# Substitutions in a nanobody against L-ectoine synthase

The target is a bacterial L-ectoine synthase: MSVDRIAWSRVEDVPTIELKPGIEYSHRLITQEGQGSSFSFHITSIAAGFEHEARGDGEHESVLYCLHGGSTQTLPDGTVHEFRPGDAVYLPREHEYHHAVGPAGLVMAVSCTPSR

The starting binder is a nanobody (VHH) of 126 residues: QVQLVESGGALVQPGGSLRLSCAASGFTISTYPMVWYRQAPGKEREWVAAISSGGGSTTYEDSVKGRFTISRDDARNTVYLQMNSLKPEDTAVYYCAALKERRTLPGVVVLTPDHWGQGTQVTVSS

Folding the sequences together gives this model.
């Protein structure tokens, strides 16, 4: 019977997804496929000094939560925001910023809906 | 004494090519992921290209993909960056770094610089 039920997931027990070899990895703890959830939850690690343009896909909204290290997020108008351990960021379905990972790297939790 | 020494930076015309070298001494690079970073005037140091330990995987920043190639020769303890089709925006000091794994959560590591080079200047101008 398919029903909503409590599910437990440990980060060391889930597959590591190599998004960018040697740079960015995703640990998918809660997913549509694994738990049938309406949102997903994963741990992402990004190597120190990596930079990229982050952009919404029009479909998913997300929350980021910094666990270790940090980064800066620069908006199109040039406004800079620090992302430090304990900070949360809400990303609407449409967004754009330059993401620069600091010298200690970045480990963050990412939750998004609808689930991936 | 642990060192990374970059060389090969020069002044070149747009469309030109350069090959940067990063020679390690005092340690062996074979177990290290290696990364080239660059820092343009007035900007923060940015990641350019990475190569896994063992050389099985390479990753490039979008603006250099298809133009730059990172490679390693562990027997010579050296990493290279072949830069083709150079543009004025590639002007920067280029640094190599050896990254180490830092444990954070069970089963989760992040890569951070363990050793840095002094940098080599690349200038692309007409």
């Amino acid at each position: 019977m398919s029903v909503d039920r409590i599910a437990w997931s440990r980060v060391e027990d889930v597959p590591t997804i190599e998004l960018k070899p040697g740079i960015e990895y995703s640990h998918r703890l809660i997913t549509q496929e694994g738990q049938g959830s309406s949102f997903s939850f994963h741990i992402t690690s990004i190597a120190a000094g990596f930079e990229h343009e982050a952009r919404g896909d029009g479909e998913h909204e997300s929350v980021l939560y910094c666990l270790h290290g940090g980064s800066t997020q620069t908006l199109p108008d040039g406004t800079v925001h620090e992302f430090r351990p304990g900070d949360a960021v809400y990303l609407p379905r449409e967004h754009e910023y330059h993401h620069a990972v600091g010298p200690a790297g970045l480990v963050m939790a990412v939750s998004c809906t609808p689930s991936r | 004494q642990v060192q990374l020494v970059e060389s090969g930076g020069a002044l070149v015309q747009p469309g030109g090519s350069l090959r940067l070298s990063c020679a390690a001494s005092g340690f062996t690079i074979s177990t290290y992921p290696m990364v080239w970073y660059r820092q343009a005037p007035g900007k923060e140091r940015e990641w350019v290209a990475a190569i896994s330990s063992g050389g099985g995987s390479t990753t490039y920043e979008d603006s250099v993909k298809g133009r730059f190639t990172i490679s390693r020769d562990d027997a010579r303890n050296t990493v290279y960056l072949q830069m083709n089709s150079l543009k004025p925006e590639d002007t920067a000091v280029y640094y190599c770094a050896a990254l180490k794994e830092r444990r954070t959560l069970p089963g989760v590591v992040v890569l951070t610089p363990d050793h840095w080079g002094q940098g080599t200047q690349v200038t692309v101008s007409s």

Numbering runs sequentially along each chain, with no antibody scheme, and residues belong to the binder unless marked as the target's. In the starting model, CDR2 lies against target K20, P21 and I23, while framework residues Y37 and W47 meet the target stretch from A48 to F50. The long CDR3 covers a largely nonpolar surface that includes target V11, I43, A47 and V107. All structures and outcomes here are computed predictions, and none comes from a laboratory measurement.

Each round alters the baseline, meaning the best design so far.

Round 1. In CDR3, position 106 changes from P to R, replacing a proline that rests against E12 in a target helix. Predicted affinity decreases, and the variant cannot be placed reliably. Although arginine complements the charge of glutamate, the loop may depend on proline's rigidity.

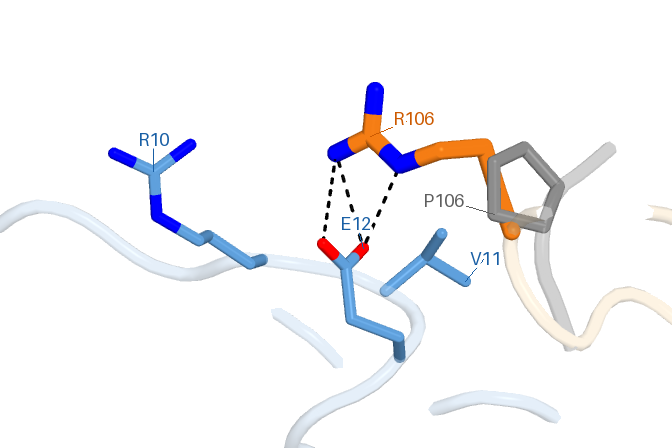
P106R near target R10, V11 and E12, with the old side chain in gray, the new one in orange and target residues in blue. These views use one predicted model apiece and draw its polar contacts as dashes; a bond that most other predictions lack is treated as absent in the text.

Round 2. V to S at position 108 is paired with L to T at position 111. V108 sits among target V11, H27, I43 and V107, while L111 touches target G22 and A47 and shares a backbone hydrogen bond with target A48. The modelled interaction gets weaker, with no dependable binding geometry. Both substitutions remove nonpolar surface, a plausible cause.

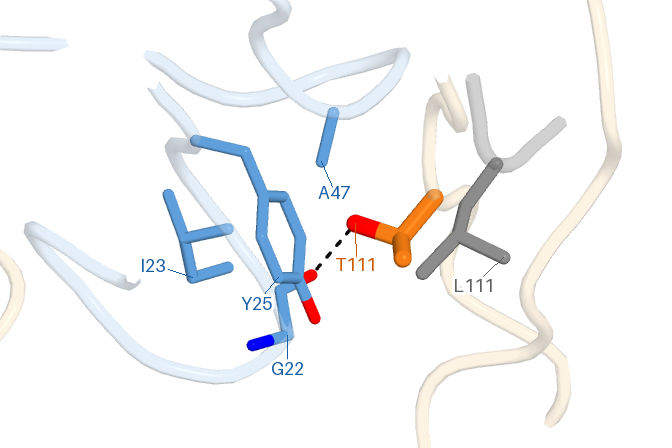
L111T with target G22, I23, Y25 and A47.

Round 3. The substitutions are P to A at position 33 in CDR1 and G to S at position 55 in CDR2, where neither original residue contacts the target consistently. Predicted affinity increases, and both enter the baseline. A33 only grazes target G22, and S55 has no regular partner. W47 trades contact with target I23 for a hydrogen bond to the backbone of target E51. These small shifts do not clearly explain the gain.

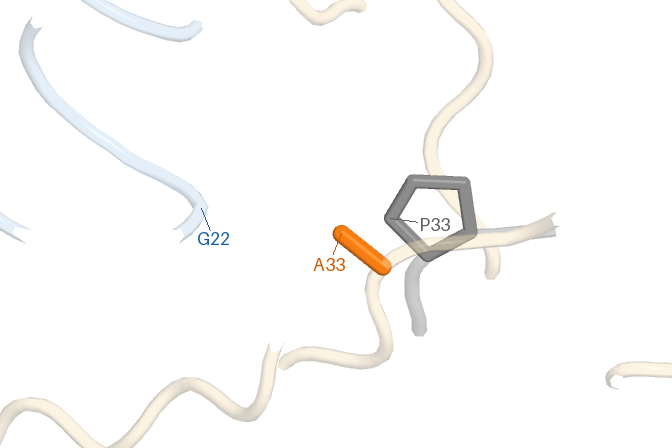
P33A beside target G22.

Round 4. V to S at position 108 is now made alone, where valine nestles against target V11, H27 and I43. Predicted affinity is much lower, and the model cannot settle on a complex. A small hydroxyl side chain is probably a poor match for this mostly hydrophobic patch.

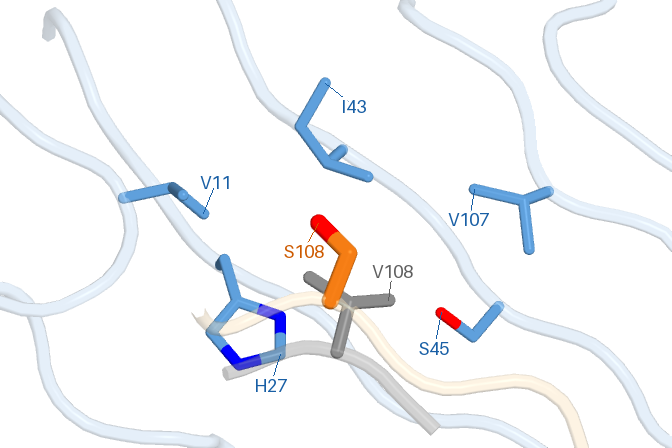
V108S among target V11, H27, I43, S45 and V107.

Round 5. Position 105 in CDR3 goes from L to Q. The leucine lightly brushes target I43, L67 and V107. The predicted effect is strongly negative, leaving the binder's placement uncertain. Leucine may shield these nonpolar residues or support the loop in a way that a polar amide cannot.

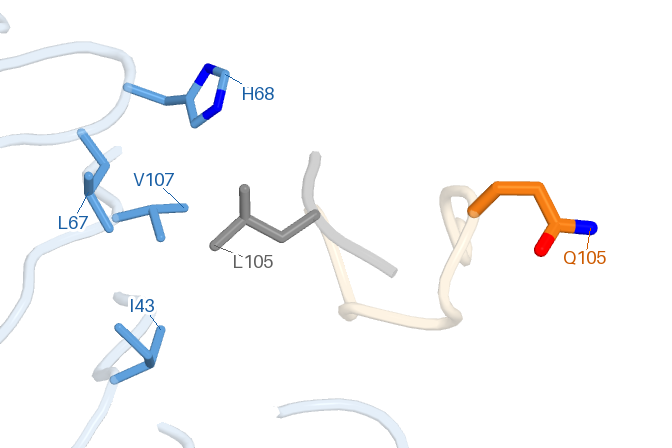
L105Q laid onto the earlier design's pose, near target I43, L67, H68 and V107.

Round 6. V to F at position 110 accompanies L to Y at position 111. V110 lies against target S45 and G105, and L111 against target G22 and A47. Predicted affinity decreases sharply, and no trustworthy arrangement emerges. Aromatic rings may be too bulky where the loop runs close to these small target residues.

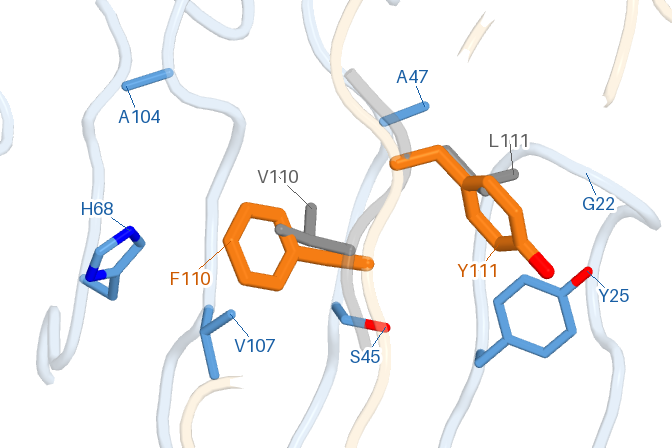
V110F and L111Y with target G22, Y25, S45, A47 and V107.

Round 7. In CDR2, S to G at position 57 removes a side chain that leans on target P21. The modelled interaction gets much stronger, making this the baseline. G57 scarcely reaches that proline, but S55 now hydrogen bonds to target E18, A50 meets target G22, and T59 meets target I23. Glycine's small size and flexibility probably let its neighbours settle closer.

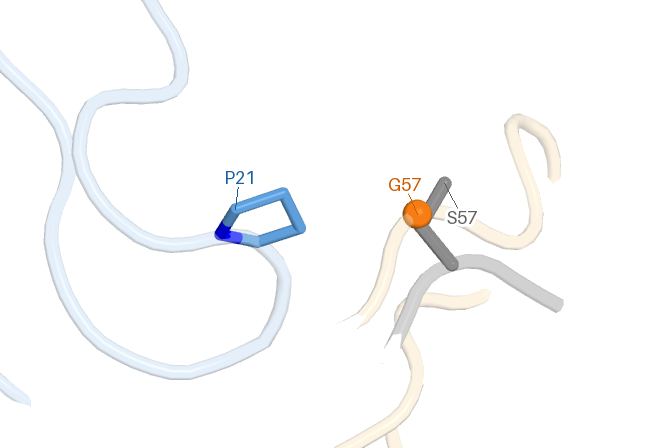
S57G beside target P21.

Round 8. G to K at position 57 comes with V to L at position 109. G57 skims target P21, and the backbone of V109 hydrogen bonds to target S45. Predicted affinity is far lower, and the complex is too uncertain to show new contacts. Lysine may undo the close fit of CDR2, though the leucine could also contribute.

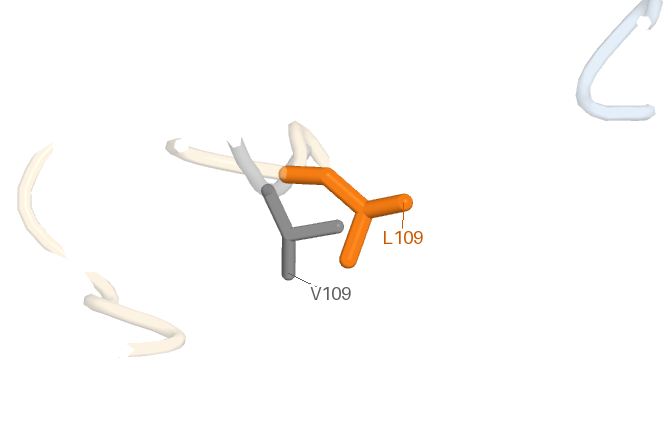
V109L, with no target residue near enough to draw.

Round 9. This round combines L to S at position 99 with P to H at position 106, both in CDR3. L99 just reaches target A47, and P106 rests on target E12. The predicted effect is large and negative. H106 touches target V11 and forms a backbone hydrogen bond with target E12, but T104 leaves target H68 and V107, and V110 leaves target G105. Losing proline may reshape the loop, although its effect is not isolated here.

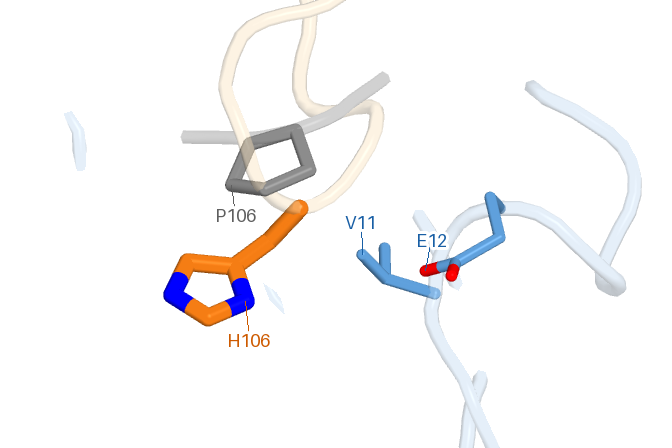
P106H with target V11 and E12.

Round 10. S to V at position 55 joins V to H at position 110. S55 hydrogen bonds to target E18, while V110 contacts target S45, G105 and V107. The modelled interaction becomes much weaker. V55 has no hydroxyl to keep the bond. H110 meets target H68 and V107 and bonds to the backbone of target A104, while T104 loses its contacts, possibly crowded out by the ring. Either change could be costly.

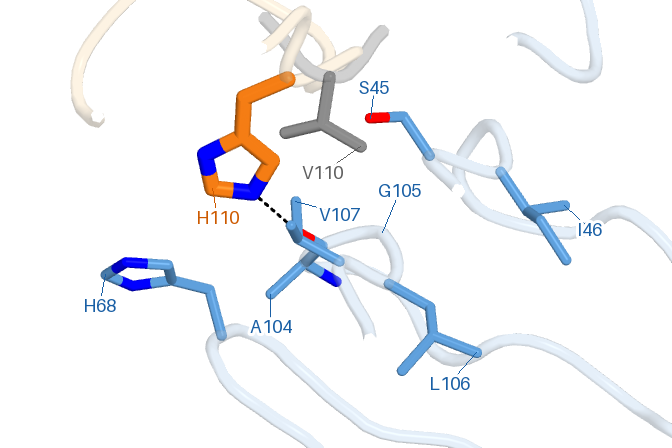
V110H among target S45, H68, A104, G105 and V107.

Round 11. L to Y at position 99 replaces the leucine at the edge of target A47. Predicted affinity is essentially unchanged, so the baseline keeps leucine. Tyrosine lies against target A47 and A48 and hydrogen bonds to the latter's backbone. The cost of taking its hydroxyl out of water may offset these added contacts.

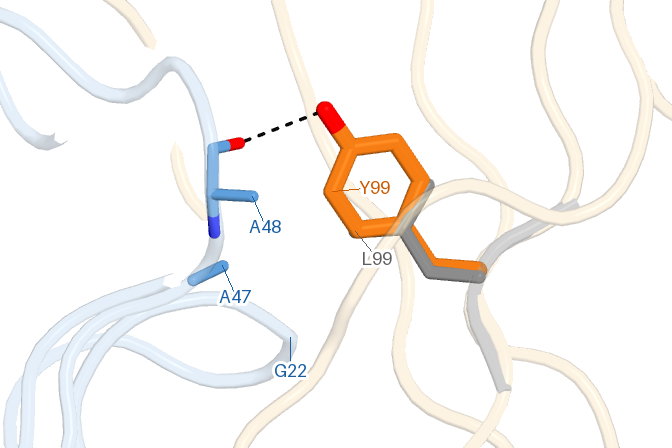
L99Y near target G22, A47 and A48.

Round 12. T to P at position 104 is made with P to K at position 106. T104 contacts target H68 and V107, and P106 contacts target E12. Predicted affinity decreases steeply. P104 keeps only target H68, and K106 touches the glutamate without forming a salt bridge. Moving proline's backbone constraint along the loop probably disturbs its shape.

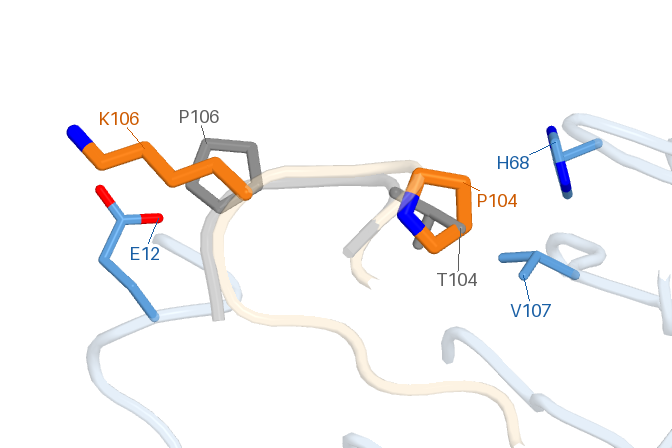
T104P and P106K with target E12, H68 and V107.

Round 13. The substitutions are S to Q at position 52 in CDR2, which touches target P21, and T to Y at position 112 in CDR3, which touches target A48 and A104. The predicted effect is strongly negative. Q52 adds contact with target G22 and a hydrogen bond to target Y25, but the bond from S55 to target E18 disappears. Y112 merely grazes target A48 and P103. One or both larger side chains may fit poorly.

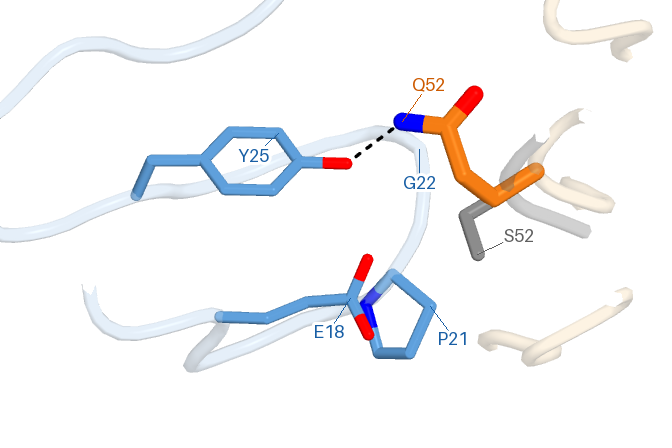
S52Q with target E18, P21, G22 and Y25.

Round 14. L to V at position 105 shortens the side chain that brushes target I43, L67 and V107. Predicted affinity is much lower. V105 makes no lasting contact, and P106 comes away from target E12. Together with round 5, this suggests that the position needs leucine's reach and shape as well as its nonpolar character.

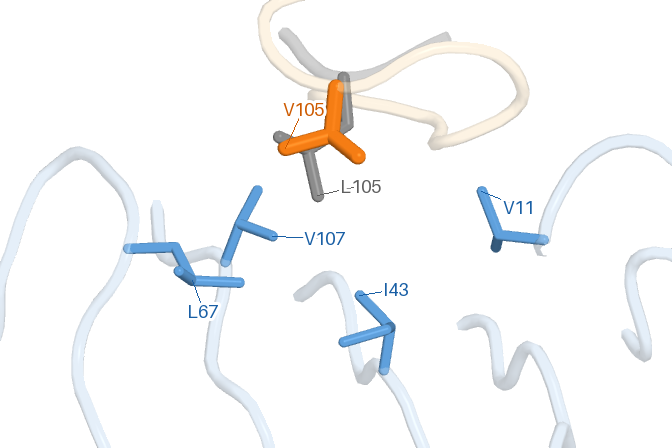
L105V near target V11, I43, L67 and V107.

Round 15. L to Y at position 99, bordering target A47, is combined with T to V at position 112, where threonine meets target A48 and A104. Predicted affinity is higher, and the baseline takes both. Y99 repeats its contacts from round 11, and V112 rests on target A104. Since tyrosine alone is neutral, the gain appears to need valine, by itself or in cooperation with Y99. Exchanging a hydroxyl for a methyl at similar size plausibly suits the target alanine.

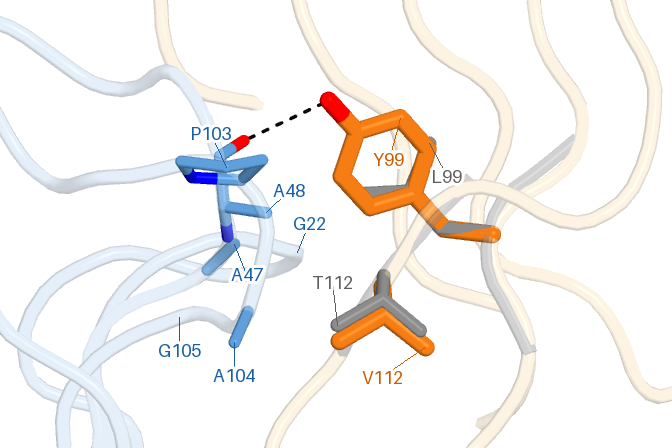
L99Y and T112V with target A47, A48, P103 and A104.

Round 16. V to S at position 108 is coupled with V to Y at position 110. The first valine covers target V11, H27 and I43, and the second covers target S45, G105 and V107. The modelled interaction gets far weaker, with no reliable docking. Lost hydrophobic contact, as inferred in round 4, may be compounded by crowding at 110.

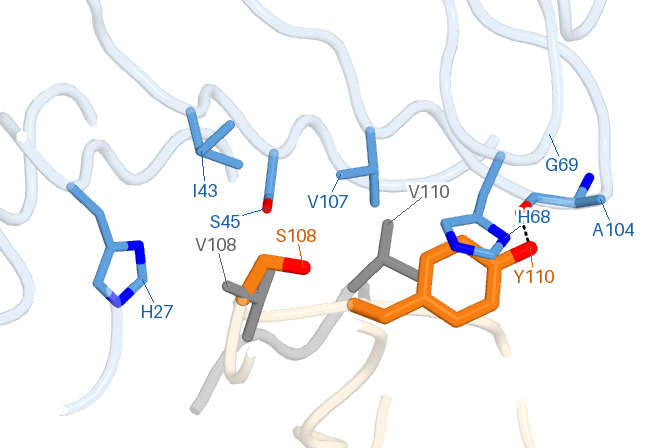
V108S and V110Y with target H27, I43, S45, H68 and V107.

Round 17. Y to F at position 99 accompanies T to D at position 104. Y99 hydrogen bonds to the backbone of target A48, and T104 lies against target H68 and V107. Predicted affinity decreases greatly. F99 still touches target A47 and A48 but lacks the bond, D104 has no stable partner, and P106 and V110 lose contacts. A charge beside nonpolar target V107 may unsettle the loop, though the two effects cannot be separated.

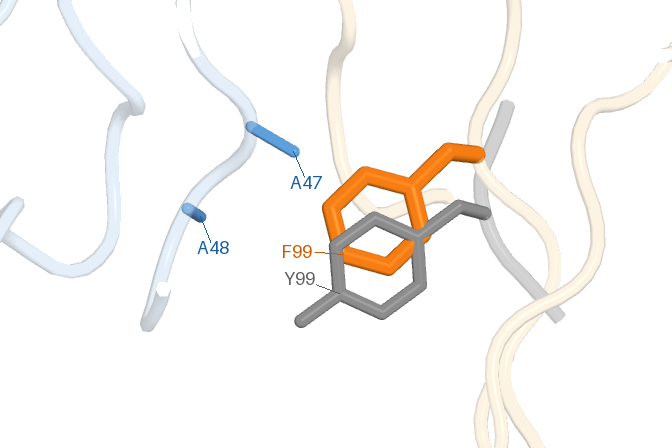
Y99F beside target A47 and A48.

Round 18. P to R at position 106 and V to S at position 108 are made together, replacing the proline on target E12 and the valine on target V11, H27 and I43. The predicted effect is strongly negative. R106 forms a salt bridge with target E12 but also approaches the positive target R10. S108 only skims the valine's patch, and T104 loses its contacts. The new ion pair apparently cannot make up for repulsion and poorer packing.

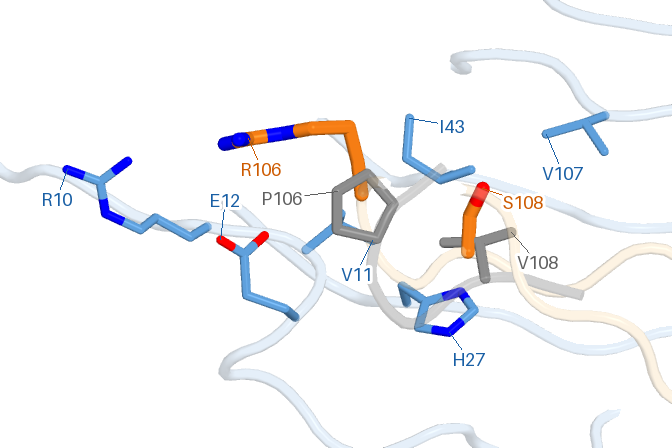
P106R and V108S with target R10, V11, E12, H27 and I43.

The best design overall is the baseline from round 15: QVQLVESGGALVQPGGSLRLSCAASGFTISTYAMVWYRQAPGKEREWVAAISSGSGGTTYEDSVKGRFTISRDDARNTVYLQMNSLKPEDTAVYYCAAYKERRTLPGVVVLVPDHWGQGTQVTVSS

It carries P to A at position 33, G to S at 55, S to G at 57, L to Y at 99 and T to V at 112. Its predicted affinity is much higher than that of the starting binder, and its interface is modelled with confidence.

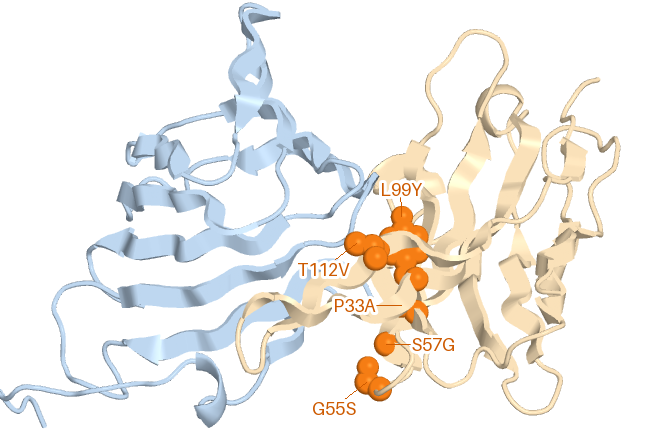
The final complex, with the target in pale blue, the binder in pale orange and side chains that differ from the start as orange spheres.

Against this target, the predictions favor a CDR3 that lays medium-sized nonpolar side chains on the surface: L105 and V108 near target I43, V110 by target G105 and V107, L111 on target A47, and V112 on target A104. They also favor keeping uncharged T104 and rigid P106. Hydrogen bonds join the V109 backbone to target S45, and Y37, Y99 and the L111 backbone to target A48, while W47 covers target I23 and F50. In CDR2, small residues are preferred around target P21, especially glycine at 57, with serine at 55 available to bond to target E18.

The predictions argue against polar replacements at 105 or 108, a shorter side chain at 105, and replacing proline at 106. Bulky residues at 52, 57 and 110 to 112 also look unfavorable, although that evidence comes only from paired substitutions. An added hydrogen bond or salt bridge is not expected to help when the surrounding packing is lost.